# Side-chain substitutions in a minibinder against a Brevibacterium cupin

A loop histidine marked the binding site on the target, a cupin from Brevibacterium: a leucine, a phenylalanine and a tryptophan of the 65-residue starting minibinder all gathered around it. Every structure and outcome here was predicted by computer, and none was measured experimentally.

Target sequence: MSFSIIDVGSELLERAADEPTKLATKRIPSDNAAIVRILIAMRTGAQLSDHPNPGEAVITIHRGAATLTGESGEAIALDSGETADIPQETHRLDADRDTIAVLTLIHRSRLQS

Starting design: MREIFKKYFPKYSDKSIDEAIEILLSSSGRPFPDEIVERFLKEFTKKHPNDLNLAVFWLDKLILN

Here is the predicted structure of the unmutated complex.
Amino acid sequence: MSFSIIDVGSELLERAADEPTKLATKRIPSDNAAIVRILIAMRTGAQLSDHPNPGEAVITIHRGAATLTGESGEAIALDSGETADIPQETHRLDADRDTIAVLTLIHRSRLQS
Amino acid sequence: MREIFKKYFPKYSDKSIDEAIEILLSSSGRPFPDEIVERFLKEFTKKHPNDLNLAVFWLDKLILN
């Protein structure tokens, strides 16, 4: 079974417009317990404010553009098709355009046990 | 847990609340104690009073460790 990031993400973007922070998230279904993927839809100007890193994680922009900023002040601007490691520090994500992104996390406890 | 999230995020729909909880439950693999969740959300919403998704990312980090 497959999951359409763009089709589902576009629906989530529409819903995000009515959310208090103009941002909505949804888990991408998977039977894998160690790998979690979260679909993130952000309207232009939405921000996922400073929060700790989720551990081993990467973010990929499937549509739009967003900027990933660490507490050190280093910023990584990502366009559609680009990916980056999530900083191992407190960070925030800002949507420069209406954006569909996927956050992929690895739960190390599930790999080592 | 649903009622605790609805209490602290009353501007969010039931669907948004349920999706947020699904993210948390997929991340931990064990039941969240409602008491710990409520204690966190009480302090969290003083600083971020309408940010359900941010709360989920903070809780995910706390619960995993």

The binder's helix 4 covered that histidine, H51, while its helix 2 ran past target R15 and along the strand bearing target R27. Each candidate was made from the working design, the best so far, and compared with it.

Candidate 1. K15M replaced a helix 2 lysine lying against the like-charged target R15, and L64V shortened a helix 4 leucine that grazed target H107. The candidate ranked lower and was set aside. It could not be placed reliably on the target, so no contacts explained the loss.

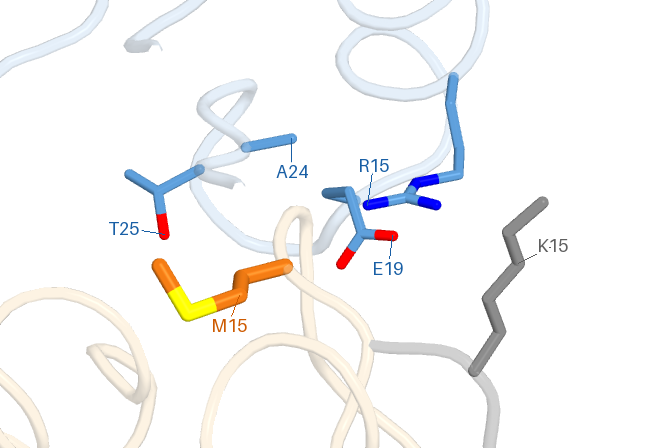
K15M laid onto the earlier design's pose near target R15 and E19, with the old side chain gray, the new one orange and target residues blue. Only one of the repeated predictions is pictured each time, with dashes for its possible hydrogen bonds; the text counts only contacts that most of the models share.

Candidate 2. In helix 2, E22D shortened a glutamate salt-bridged to target R27, and S27L replaced a serine that made a backbone hydrogen bond to target H107. Computed binding went up, and both substitutions were kept. Both interactions survived, while binder D22 now also packed against target R27, and binder L27 and F57 against target I38. Better cover for that hydrophobic strand residue may have helped, though neither substitution was tested alone.

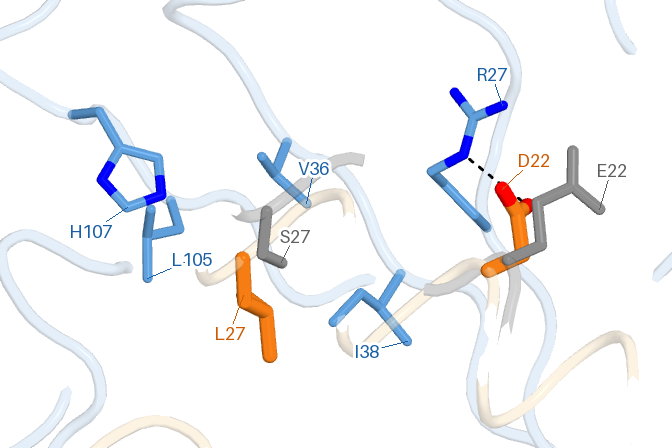
S27L and E22D with target R27, V36, I38, L105 and H107.

Candidate 3. D51E lengthened a binder loop aspartate that brushed target T21. The ranking hardly moved, and D51 stayed. The glutamate only skimmed target T21, Q47 and S49, apparently finding no firm partner with its extra reach.

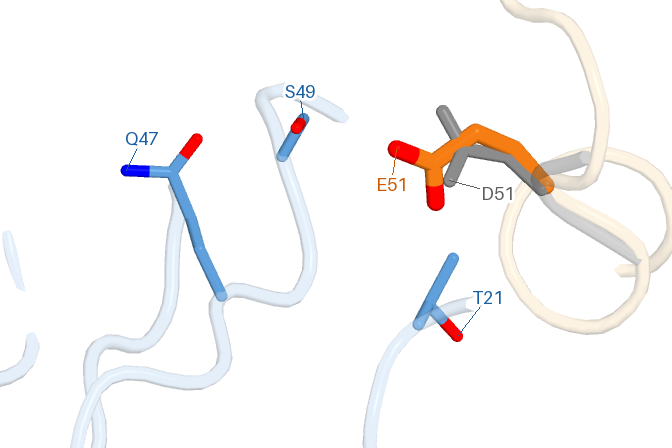
D51E near target T21, Q47 and S49.

Candidate 4. E19D shortened the helix 2 glutamate paired with target R15, and L54A trimmed a helix 4 leucine resting on target L48, S49 and H51. This candidate came out ahead in the prediction and became the working design. Binder D19 held the salt bridge and also met target K26, while A54 made little contact. Binder D51 gained a hydrogen bond to target S49, W58 reached target T90, and F57 traded target L48 for P54. The small alanine may have let its neighbours settle better, but its contribution could not be separated from that of E19D.

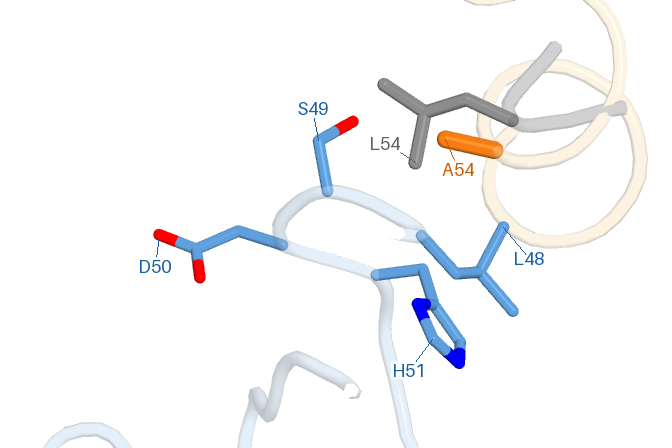
L54A facing target L48, S49, D50 and H51.

Candidate 5. D51E was applied to the loop aspartate now hydrogen-bonded to target S49. The two designs ranked about level, and the aspartate remained. Glutamate made the same bond, suggesting that either length of acid could serve.

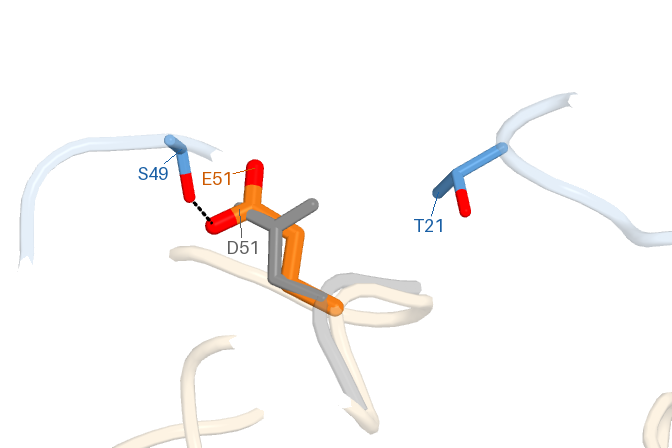
D51E beside target T21 and S49.

Candidate 6. L64N put an amide near the end of helix 4, where the leucine had no lasting contact with the target. It outperformed the working design in silico and took its place. Binder N64 packed against target H107, and binder D60, a turn away, gained a hydrogen bond to the same histidine. A polar side chain probably suited that ring's surroundings better than leucine had.

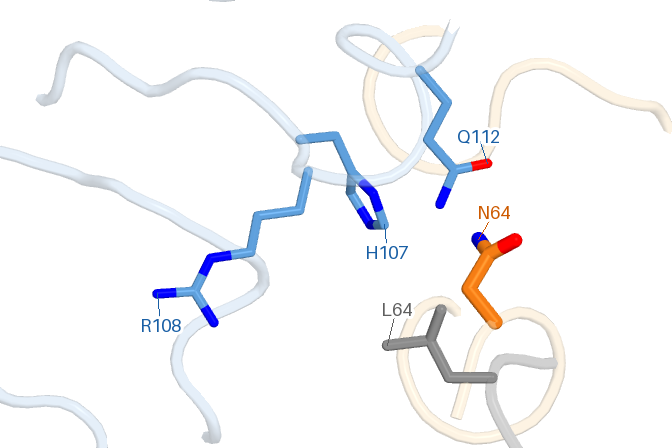
L64N with target H107, R108 and Q112.

Candidate 7. D19L removed the acid that paired with target R15 and touched K26, and F57D replaced the helix 4 ring nestled among target I38, H51, P52, P54 and L103. Computed binding went down sharply, and neither was kept. No dependable model of the complex emerged. Losing a salt bridge and putting a charge into a largely hydrophobic patch were both plausible causes.

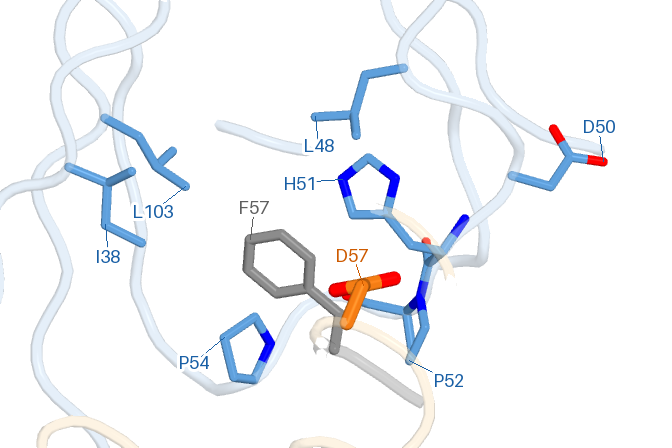
F57D laid onto the earlier design's pose among target I38, H51, P52, P54 and L103.

Candidate 8. L27H replaced a leucine that lay on target V36 and L105, with a backbone hydrogen bond to R110, and F57H replaced the phenylalanine in the patch around target I38 and L103. The pair ranked far lower and was dropped. Binder H27 kept the L105 and R110 contacts and added a hydrogen bond to target H107, but binder D60 lost its own bond there. Binder H57 touched only target H51, and neighbouring W58 lost some packing. New polar contacts apparently could not repay the lost hydrophobic ones.

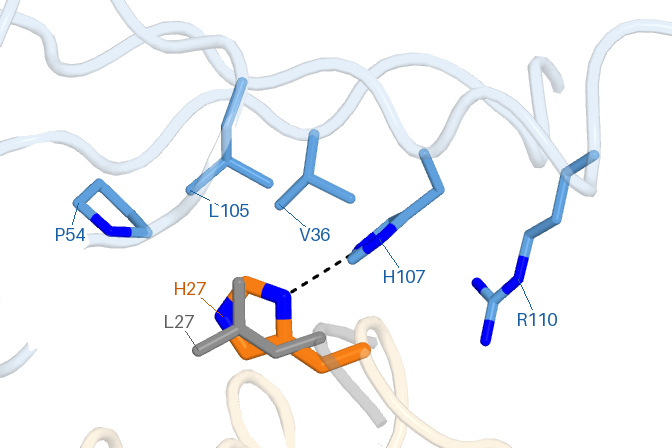
L27H with target V36, L105, H107 and R110.

Candidate 9. In helix 2, I23T replaced an isoleucine spanning target T25, K26, R27 and I38, and S28V replaced a serine in glancing contact with target R110. The candidate ranked higher, and both substitutions were carried forward. Binder T23 stayed against target I38 and hydrogen-bonded to the backbone of target R27, while V28 still only grazed R110. The new bond offered a possible explanation, but a paired change could not establish it.

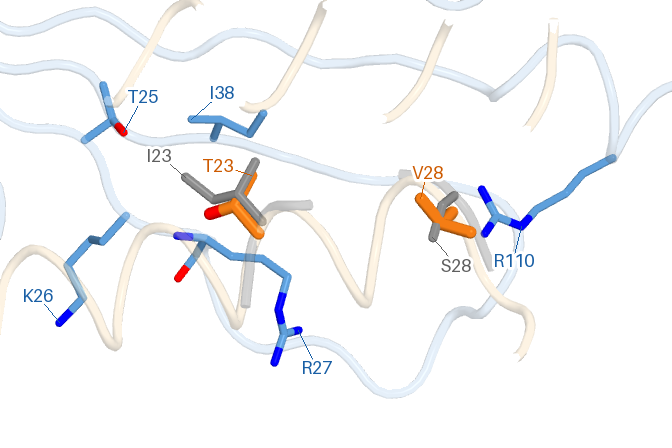
I23T and S28V with target T25, K26, R27, I38 and R110.

Candidate 10. N50G removed a loop side chain resting on target P20, and D60A removed the helix 4 acid bonded to target H107. The result came out behind in the prediction and was discarded. Binder G50 and A60 scarcely reached the target, and binder Y12 and T23 lost hydrogen bonds as well. Either truncation could have loosened the fit.

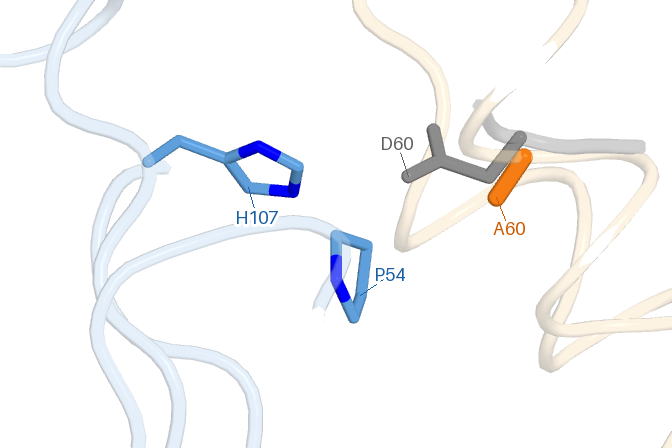
D60A near target P54 and H107.

Candidate 11. D51E again extended the loop acid bonded to target S49. Computed binding was essentially unchanged, so the working design stood. The bond persisted, and although binder D60 lost its packing against target H107, the two acids again seemed interchangeable at position 51.

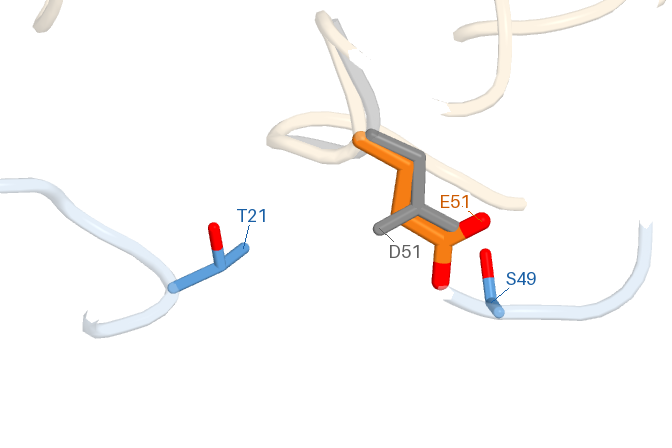
D51E with target T21 and S49.

Candidate 12. T23I replaced the threonine that touched target I38 and bonded to the R27 backbone, and I36V shortened a helix 3 residue with no consistent target contact. The prediction was roughly a tie, and neither was adopted. Binder I23 gave up the hydrogen bond but regained packing along target T25, K26 and R27, perhaps an even trade. Binder V36 stayed out of the interface.

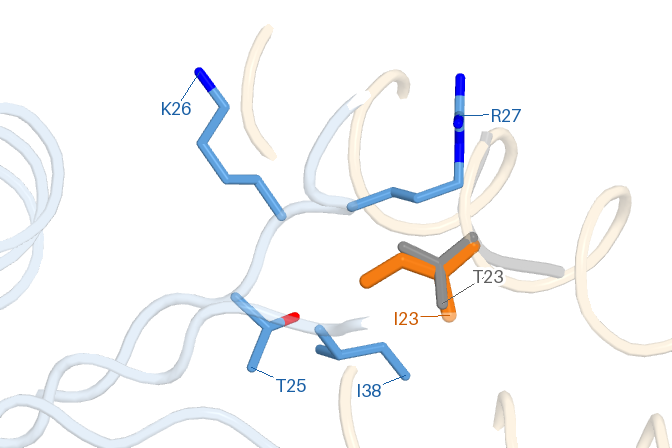
T23I against target T25, K26, R27 and I38.

Candidate 13. S16T added a methyl group to the helix 2 serine hydrogen-bonded to target E19, and N64S shortened the asparagine lying against target H107. This candidate underperformed in silico and was not retained. Binder T16 kept its bond and added packing, whereas S64 lost touch with the target and binder D60 lost its bond to H107. Weaker contact with that histidine was a likely cause, though a cost from threonine could not be excluded.

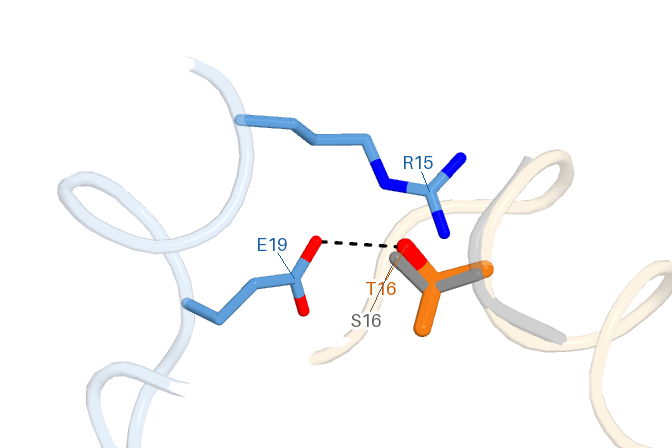
S16T beside target R15 and E19.

Candidate 14. T23I alone removed the hydroxyl bonded to the backbone of target R27. It ranked about the same, and T23 remained. Isoleucine again spread across target T25, K26, R27 and I38. Since packing seemed as good as the hydrogen bond here, the gain in candidate 9 may have owed more to S28V, although the valine's faint contact did not show why.

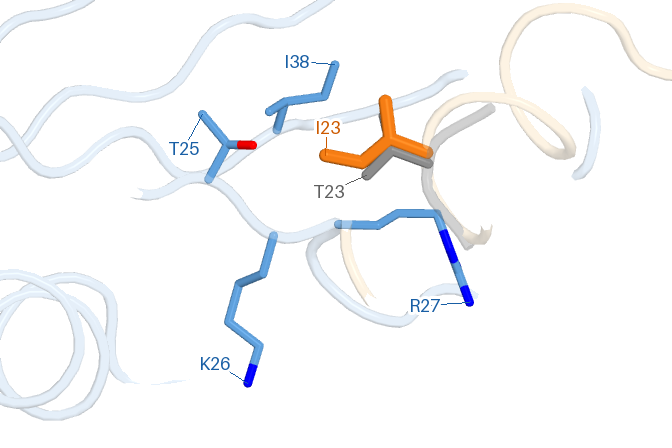
T23I with target T25, K26, R27 and I38.

Candidate 15. S16K put a long, positive side chain in place of the serine bonded to target E19. It fell far behind in the prediction, and serine stayed. No trustworthy placement on the target was found. Although lysine could in principle pair with that glutamate, it may have been too long for the space, or repelled by target R15.

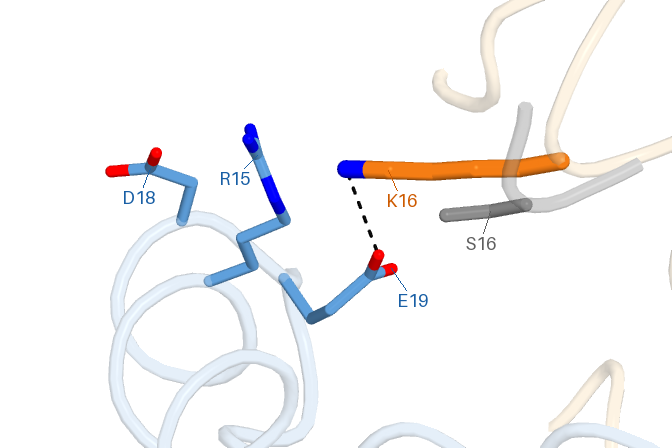
S16K laid onto the earlier design's pose near target R15, D18 and E19.

Candidate 16. T23R enlarged the threonine contacting target R27 and I38, and N53F replaced a helix 4 asparagine that touched target L23 and hydrogen-bonded to T25. Computed binding went down steeply, and both were rejected. Binder R23 now bonded to target T25, while F53 packed against target T25, L48 and H51. Binder Y12, D19 and F57 each lost a contact, suggesting that the added bulk at one or both positions had shifted the binder.

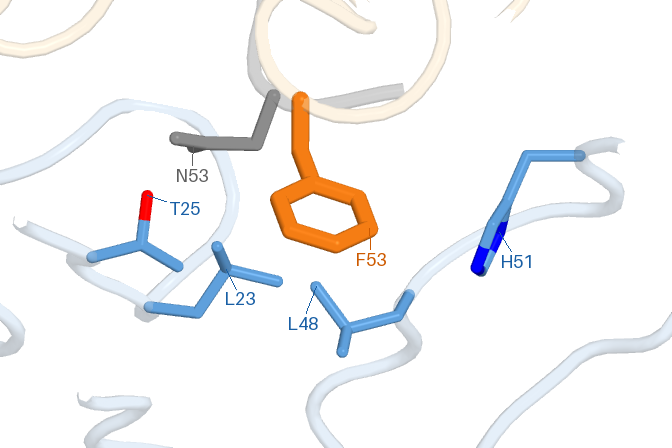
N53F among target L23, T25, L48 and H51.

The best design overall was candidate 9, which carried E19D, E22D, I23T, S27L, S28V, L54A and L64N. It ranked far higher than the start, and its interface was predicted with confidence.

Final design: MREIFKKYFPKYSDKSIDDAIDTLLSLVGRPFPDEIVERFLKEFTKKHPNDLNAAVFWLDKLINN

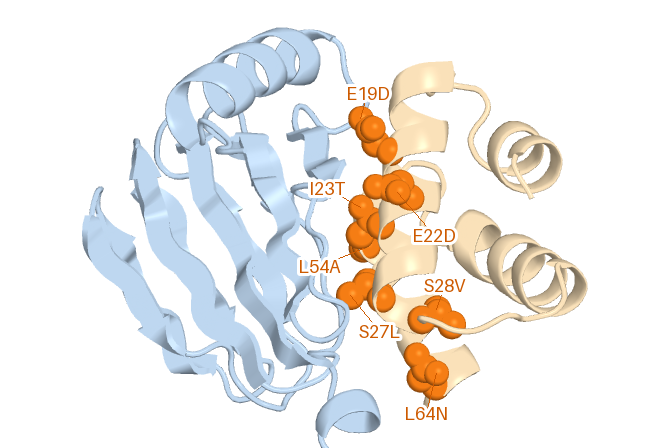
The final complex, with the target pale blue, the binder pale orange and side chains that differ from the start as orange spheres.

The predictions favored a binder with a hydrophobic centre: F57 among target I38, H51, P52, P54 and L103, W58 on the target's H51 loop, and L27 on target L105. Around it they favored short acids at binder positions 19 and 22, facing target R15 and R27, and compact polar residues: S16 for target E19, N53 for target T25, and D60 with N64 for target H107. Alanine at binder position 54 and valine at 28 accompanied gains, while position 51 accepted either acid and position 23 either threonine or isoleucine.

Lysine at binder position 16 was the clearest thing to avoid. On the less direct evidence of paired substitutions, the predictions also disfavored polar replacements at 27 and 57, bulky ones at 23 and 53, and trimming the side chains that met target H107.